The target is a metal-sulfur cluster assembly factor from Thermoprotei.

Target sequence: MVLKVVLDREQVVERVRRALSTVYDPEIPISVWDLGLVYGIDIDEDKGVVRIKMTLTAPACPLSSLILYQVQEALYRELADIKEINEVNVDIVLDPPWDPSRMTEEGRKRFKEIFGYDVAEVYARRGLPR

Starting minibinder sequence: QVRMKFNEKTRELISLLYENKGSPEERFKKIIEILLEDDDDDDDDDEDLKFIIELLMKNYPKFEKYFEKYLANQ

Structure prediction before any mutation:
């Protein structure tokens, strides 16, 4: 390893996860992270650029600007002390569309606590083979 | 689709916003001084400063009135 300090990929990924775990969908009170709305994190360690690809639970959500505001606030709050970061990009994509199977284990536990049934039951009722 | 720059200016503003040290008036004064410190060439679409100003307006409802009074007293 050379003496030059470059962006630490594992640190950044954990900080992004921590930030986005504090941002909640306004209709499903589960974080955007645990809903599985974050499709990917791409990091250019040499340029200090973090690219986050994420989606929304509904493509025409009128609250999308609120969610984006909260994502930006959380990313500033969690990443500002990492001096090697020069830029963070958040790309909202509509494809592939989100579905509940993308939830983390914690998201599914939280869903059951809130709604009283497992999200897997939603898929069983809608997609059961006959 | 959203581009967030992390330069020294934005980092300092974020630190003042979340550090919660000193009186709100002292933090507002420092924030305003940073916002006015640079010349007009940084106003070439620094969307990060616009977002930080919006964040201040939403988290500190009195900040807008304080800023207006500050400008009036220049």

Every structure and binding outcome here is a computational prediction, not a measurement.

## Round 1: positions 3, 4 and 6

Arg3Lys, Met4Trp and Phe6Tyr make predicted binding far weaker than in the starting design, which remains the running best. Originally, the binder's Met4 and Phe6 pair their backbones with target Val88 and Asn86, and their side chains cover a largely hydrophobic patch including Leu75, Tyr76 and Leu79. Added bulk may fit poorly there, but the variant cannot be placed reliably.

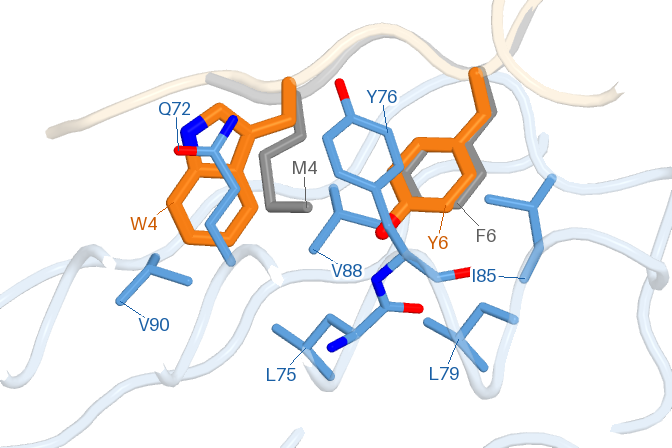
Phe6Tyr and Met4Trp near target Leu75, Tyr76 and Val88, with old side chains gray, new ones orange and target residues blue. Throughout, dashed lines are the polar contacts of just the one model drawn; a bond that most other predictions lack is treated as absent in the text.

## Round 2: positions 5, 6 and 51

With Lys5Arg, Phe6Met and Phe51Leu, the binder is predicted to bind more weakly. Position 5 only grazes the target either way. Met6 keeps the backbone hydrogen bond but loses target Val88, while Leu51, on the binder's fourth helix, loses target Glu73. The aromatic rings probably fill these sites better.

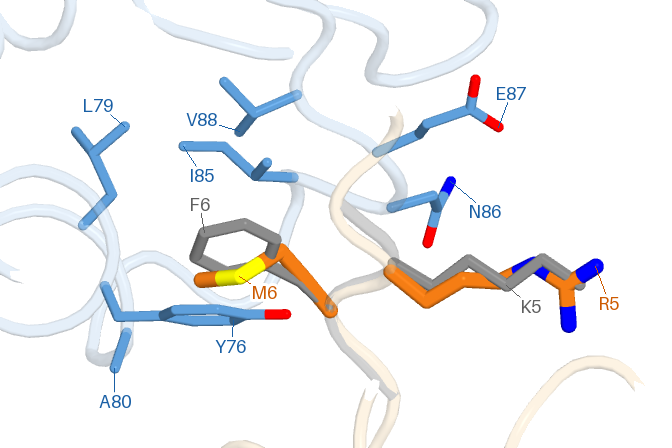
Phe6Met and Lys5Arg beside target Tyr76, Asn86 and Val88.

## Round 3: positions 2 and 14

Val2Phe and Ile14Trp together are expected to hurt. Phe2 adds packing against target Leu68 and Val90, but in the binder's first helix Trp14 loses target Ala80, and Tyr18 gives up its hydrogen bond to target Glu73 and its contact with Arg77. The large indole may be nudging that helix out of place.

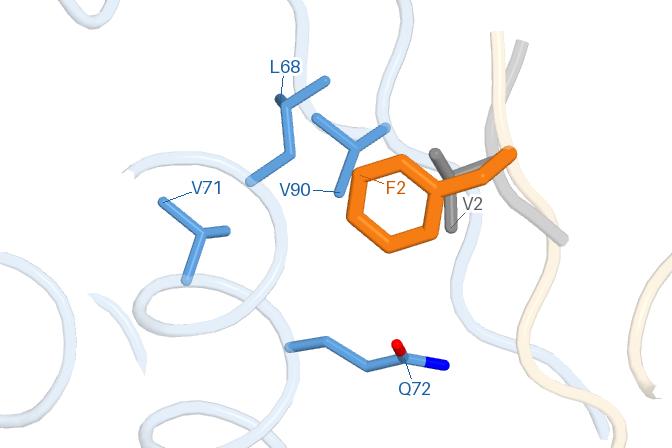
Val2Phe among target Leu68, Gln72 and Val90.

## Round 4: positions 3 and 4

Arg3Asn with Met4Trp is far less likely to bind, by the model, and gives no dependable complex. Asparagine cannot keep Arg3's salt bridge to target Glu87. Tryptophan at position 4 is shared with round 1, hinting that a rigid ring cannot follow flexible methionine in among target Gln72, Leu75, Tyr76 and Val88.

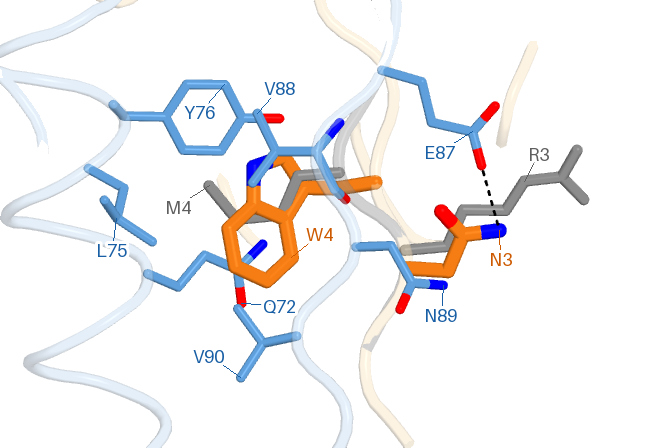
Met4Trp and Arg3Asn near target Leu75, Tyr76 and Glu87.

## Round 5: positions 3 and 48

Arg3Lys and Asp48Ser strengthen predicted binding, and both enter the running best. Lys3 rests against target Glu87 without the former salt bridge, while Ser48 keeps the hydrogen bond that aspartate made to target Tyr76. A small neutral partner for that tyrosine may cost less to take out of water than a carboxylate does.

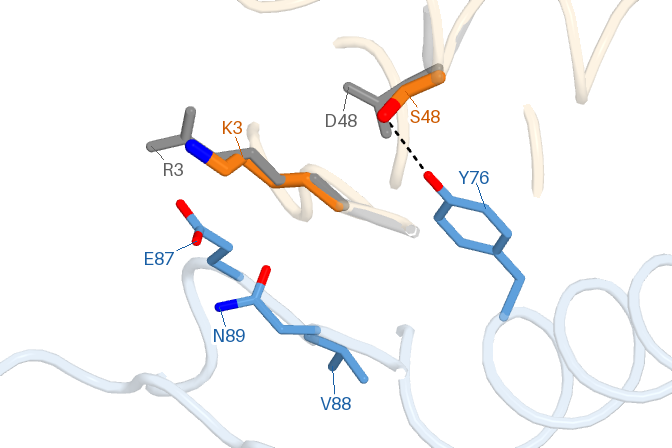
Arg3Lys and Asp48Ser with target Glu87 and Tyr76.

## Round 6: positions 3 and 66

Lys3Arg and Tyr66Glu leave predicted binding about the same, so neither is kept. Arg3 restores the salt bridge to target Glu87, and position 66 has no lasting target contact in either form. The bridge seems to be worth little, which points tentatively to Ser48 in the previous round.

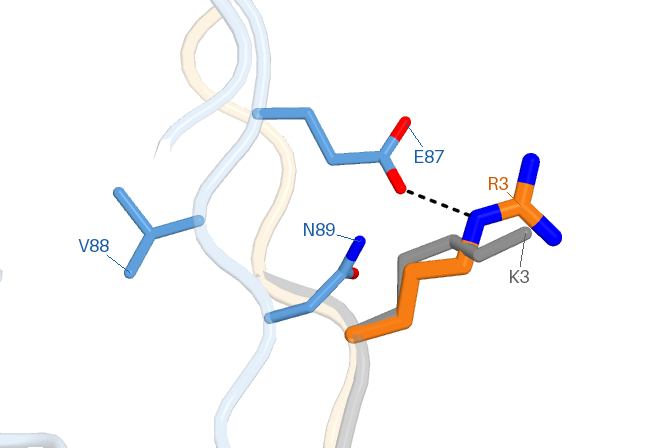
Lys3Arg beside target Glu87 and Asn89.

## Round 7: positions 1 and 51

After Gln1Asn and Phe51Val, predicted binding is weaker. The binder's first residue trades a hydrogen bond to the backbone of target Ile92 for contact with Asp91. Val51 still meets target Gln72 and Tyr76 but loses Tyr69 and Glu73, apparently too short to span this face of the target helix.

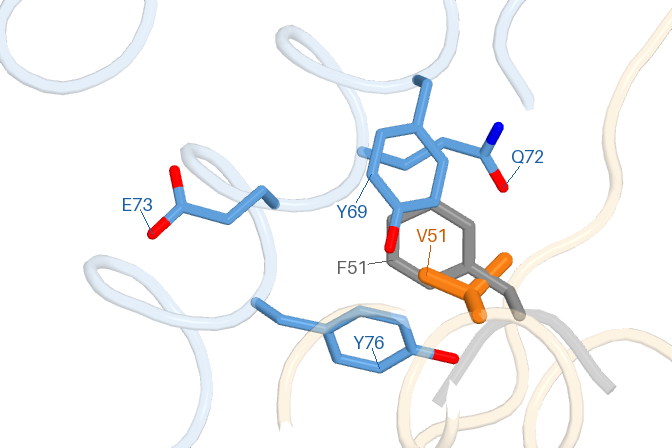
Phe51Val facing target Tyr69, Gln72, Glu73 and Tyr76.

## Round 8: positions 11 and 55

The replacements Arg11Trp and Leu55Phe are expected to hurt greatly, and leave the binding mode uncertain. In the running best, Arg11 hydrogen-bonds to the backbone of target Ala80, Ile82, Lys83 and Ile85, where a helix runs into a loop. Tryptophan is unlikely to reproduce that network. Phe55 might also crowd target Tyr69 and Glu73, where leucine sits.

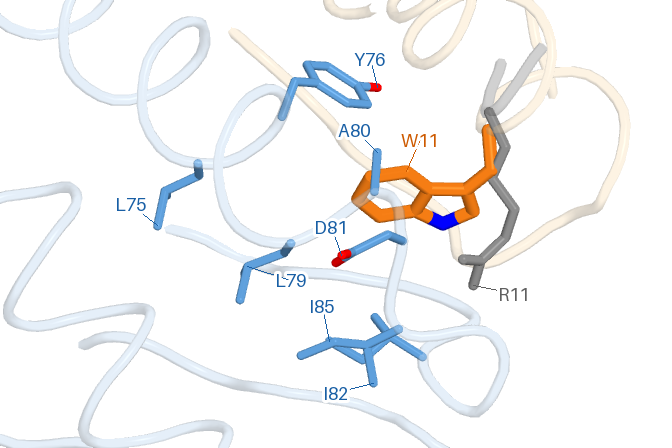
Arg11Trp, laid onto the earlier design's pose, near target Ala80, Ile82 and Ile85.

## Round 9: positions 5, 11 and 59

Combining Lys5Trp, Arg11Leu and Asn59Trp makes the binder much less likely to bind, by the model. Leucine's side chain has no hydrogen-bond donor for the target loop, and the asparagine that bonds to target Tyr69 is gone too. Position 5 meets target Tyr76 through its backbone. Without a trustworthy complex, the effects cannot be separated.

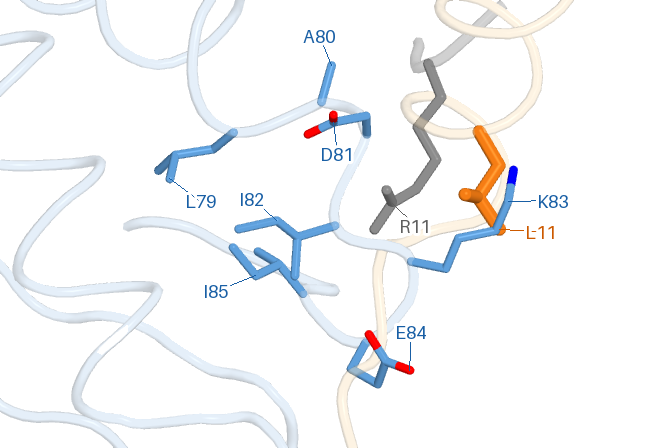
Arg11Leu, superposed on the earlier pose, beside target Ala80, Lys83 and Ile85.

## Round 10: positions 11 and 17

With Arg11Lys and Leu17Ile, the design is predicted to bind more tightly and becomes the running best. Lys11 preserves the hydrogen bonds to the backbone of target Ile82, Lys83 and Ile85, and now lies against Ala80. Its compact ammonium group plausibly suits the loop's carbonyls. Position 17 stays off the interface, so any contribution from it is probably indirect.

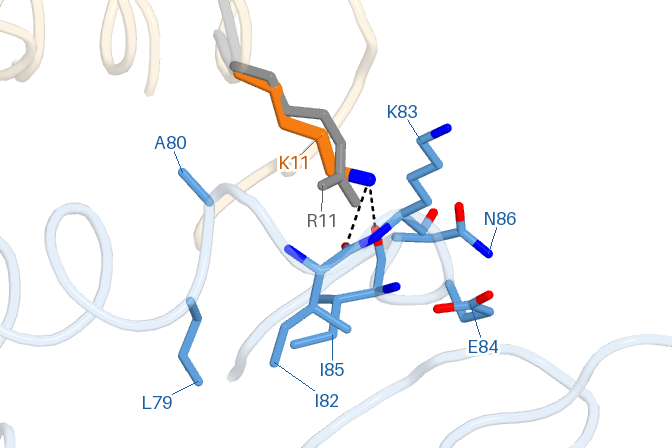
Arg11Lys with target Ala80, Ile82, Lys83 and Ile85.

## Round 11: positions 4 and 14

Met4Glu and Ile14Thr weaken predicted binding sharply, and no convincing arrangement emerges. Glutamate would bring a charge to methionine's hydrophobic site by target Leu75 and Val88. Threonine would offer less nonpolar surface than isoleucine to target Tyr76 and Ala80. Either could account for the loss.

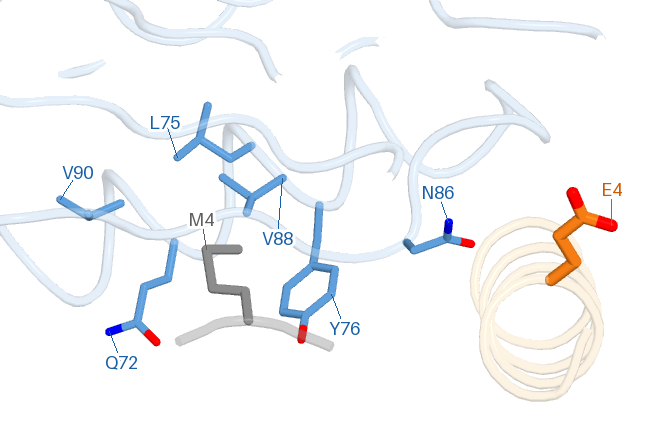
Met4Glu, overlaid on the earlier pose, among target Leu75, Tyr76 and Val88.

## Round 12: positions 11, 18 and 48

A binder carrying Lys11Leu, Tyr18Asp and Ser48His is predicted to bind far more weakly, and its position on the target is unresolved. The replacements remove the side chains that hydrogen-bond to the target's loop, Glu73 and Tyr76, respectively. Asp18 could also be repelled by target Glu73.

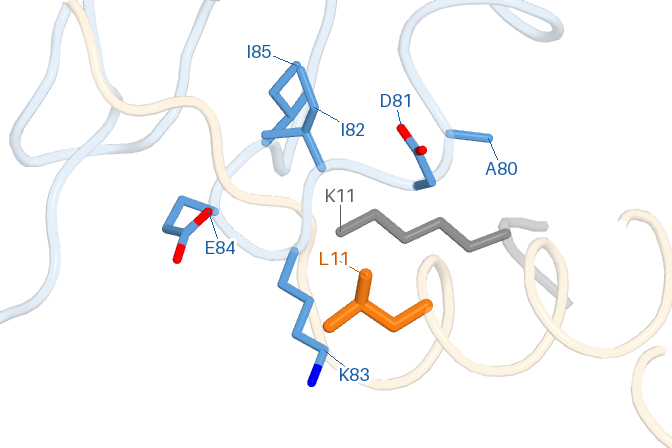
Lys11Leu, placed on the earlier pose, near target Ile82, Lys83 and Ile85.

## Round 13: positions 3 and 51

Lys3Ser plus Phe51Leu is expected to hurt badly. Ser3 gains hydrogen bonds to target Glu87 and Asn89, which lysine only brushes, while Leu51 loses target Glu73 as in round 2. That recurrence casts suspicion on removing the ring, although the contacts do not explain so large a drop.

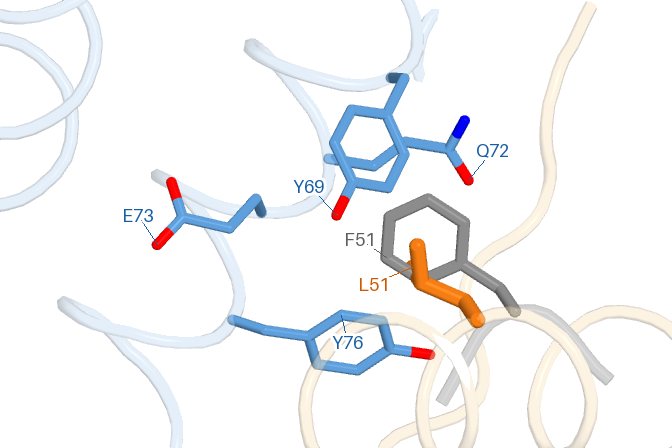
Phe51Leu opposite target Tyr69, Gln72, Glu73 and Tyr76.

## Round 14: positions 1, 10 and 55

Gln1Ser, Thr10His and Leu55Ile are together expected to help, and all pass into the running best. Position 1 still only skims the target strand, position 10 makes no persistent contact, and Ile55 touches target Glu73 as leucine did. The contacts offer no clear reason for the gain. The binder's Phe51 even loses target Glu73, so that contact alone is unlikely to explain the ring's value.

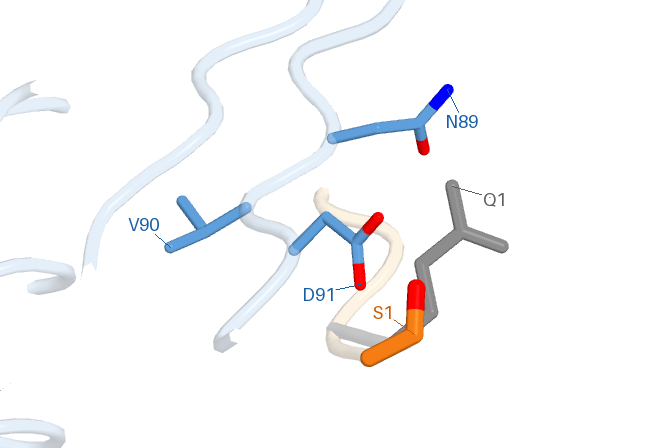
Gln1Ser alongside target Asn89, Val90 and Asp91.

## Round 15: positions 5, 7 and 47

Lys5Arg, Asn7Thr and Glu47Ala make no appreciable difference to predicted binding, and the running best stands. Position 5 bonds to target Tyr76 through its backbone, which arginine does equally well. Positions 7 and 47 have no stable target contact before or after, consistent with their tolerance.

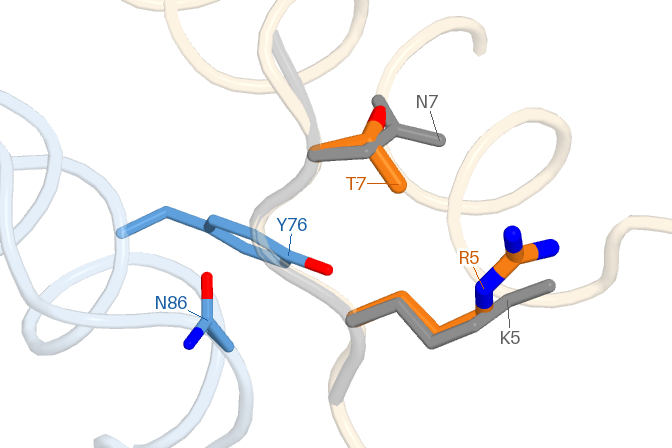
Lys5Arg and Asn7Thr near target Tyr76 and Asn86.

## Round 16: positions 3, 14 and 55

With Lys3Val, Ile14Met and Ile55Leu, the binder is less likely to bind, by the model. Each position keeps its partners, and Leu55 adds target Tyr69 while binder Lys58 loses it. These modest shifts do not readily explain the result; the isoleucines may simply fit more snugly.

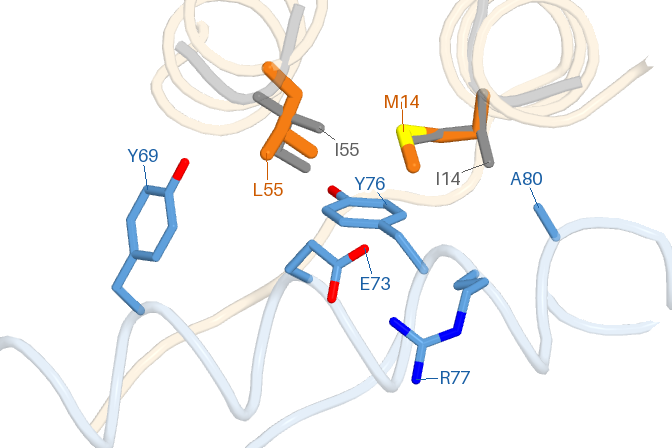
Ile14Met and Ile55Leu along target Tyr69, Glu73, Tyr76 and Ala80.

## Round 17: positions 1, 3 and 51

Ser1Pro, Lys3Arg and Phe51Tyr give much weaker predicted binding. Pro1 stays peripheral and Arg3 regains the salt bridge to target Glu87. Tyr51 adds a hydrogen bond to the backbone of target Tyr69, but binder Ser48 loses its bond to target Tyr76. Accommodating the extra hydroxyl may shift the binder's fourth helix.

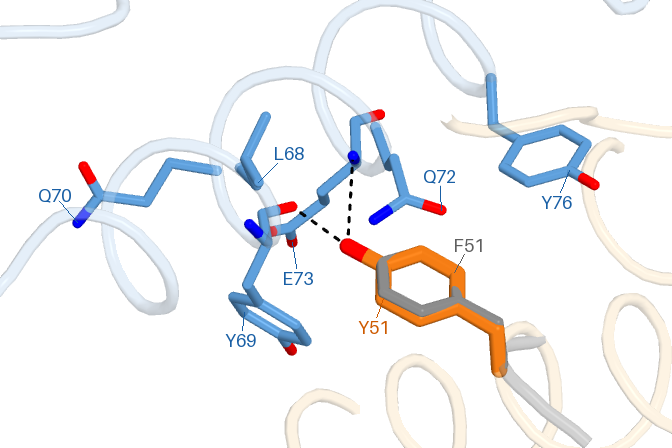
Phe51Tyr against target Tyr69, Gln72 and Tyr76.

## Round 18: positions 1, 5 and 6

The Ser1Ala, Lys5Ser and Phe6His variant is predicted to bind far more weakly, with no reliable placement. The old side chains at positions 1 and 5 make little contact, so suspicion falls on position 6. Histidine is smaller and more polar than phenylalanine, and probably a poor match for target Leu79, Ile85 and Val88.

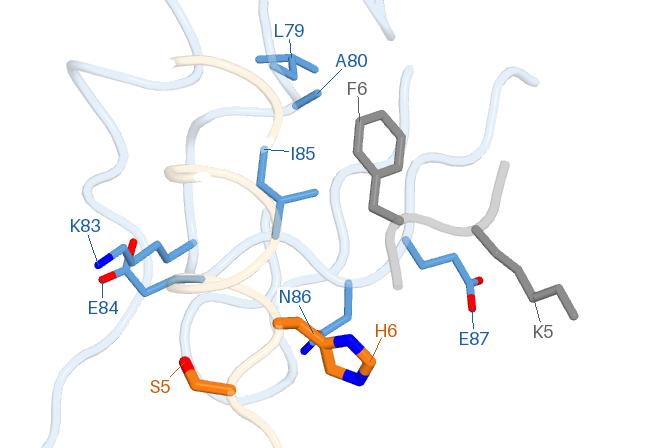
Phe6His and Lys5Ser, laid onto the earlier pose, near target Leu79, Ile85 and Asn86.

## Round 19: positions 6 and 14

Phe6Leu and Ile14Ala are expected to hurt severely. Leu6 retains the backbone bond to target Asn86 but loses Leu79, Ala80, Glu87 and Val88, and Ala14 also falls short of target Ala80. Both replacements are nonpolar, which suggests that this patch needs volume as well as hydrophobicity.

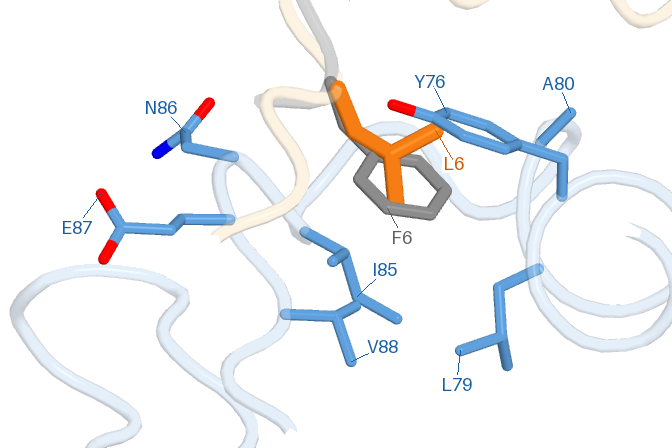
Phe6Leu among target Tyr76, Leu79, Ile85 and Val88.

## What the target wants

The overall best is the round 14 design, predicted to bind far more tightly than the start, in a confidently modelled complex. It carries Gln1Ser, Arg3Lys, Thr10His, Arg11Lys, Leu17Ile, Asp48Ser and Leu55Ile.

Final sequence: SVKMKFNEKHKELISLIYENKGSPEERFKKIIEILLEDDDDDDDDDESLKFIIEILMKNYPKFEKYFEKYLANQ

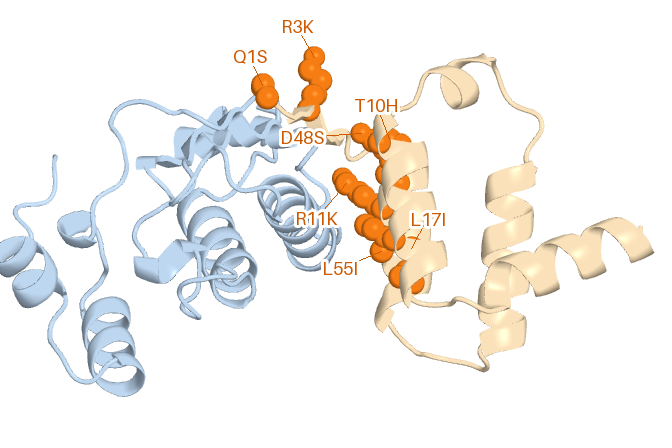
The final complex, with the target pale blue, the binder pale orange and side chains that differ from the start as orange spheres.

The predictions favor a binder whose residues 2, 4 and 6 pair their backbones with the target strand at Val90, Val88 and Asn86, while its side chains surround target Tyr76. Since replacements always come in groups, individual preferences are inferred. The hydrophobic center appears to want flexible methionine at 4, phenylalanine at 6 and 51, and isoleucine at 14.

Around that center, the favored binder has a positively charged donor at 11, lysine in the best design, for the backbone of the target loop. Tyrosine at 18 bonds to target Glu73, a small neutral serine at 48 bonds to target Tyr76, and isoleucine at 55 lies against the target helix. Binder positions 7, 47 and 66 look permissive, as does exchanging lysine and arginine at 3 or 5.

The predictions argue against tryptophan at 4 or 14, smaller or more polar residues in the hydrophobic center, and hydrophobic residues at 11. An added hydrogen bond or salt bridge is not expected to make up for disturbing that packing.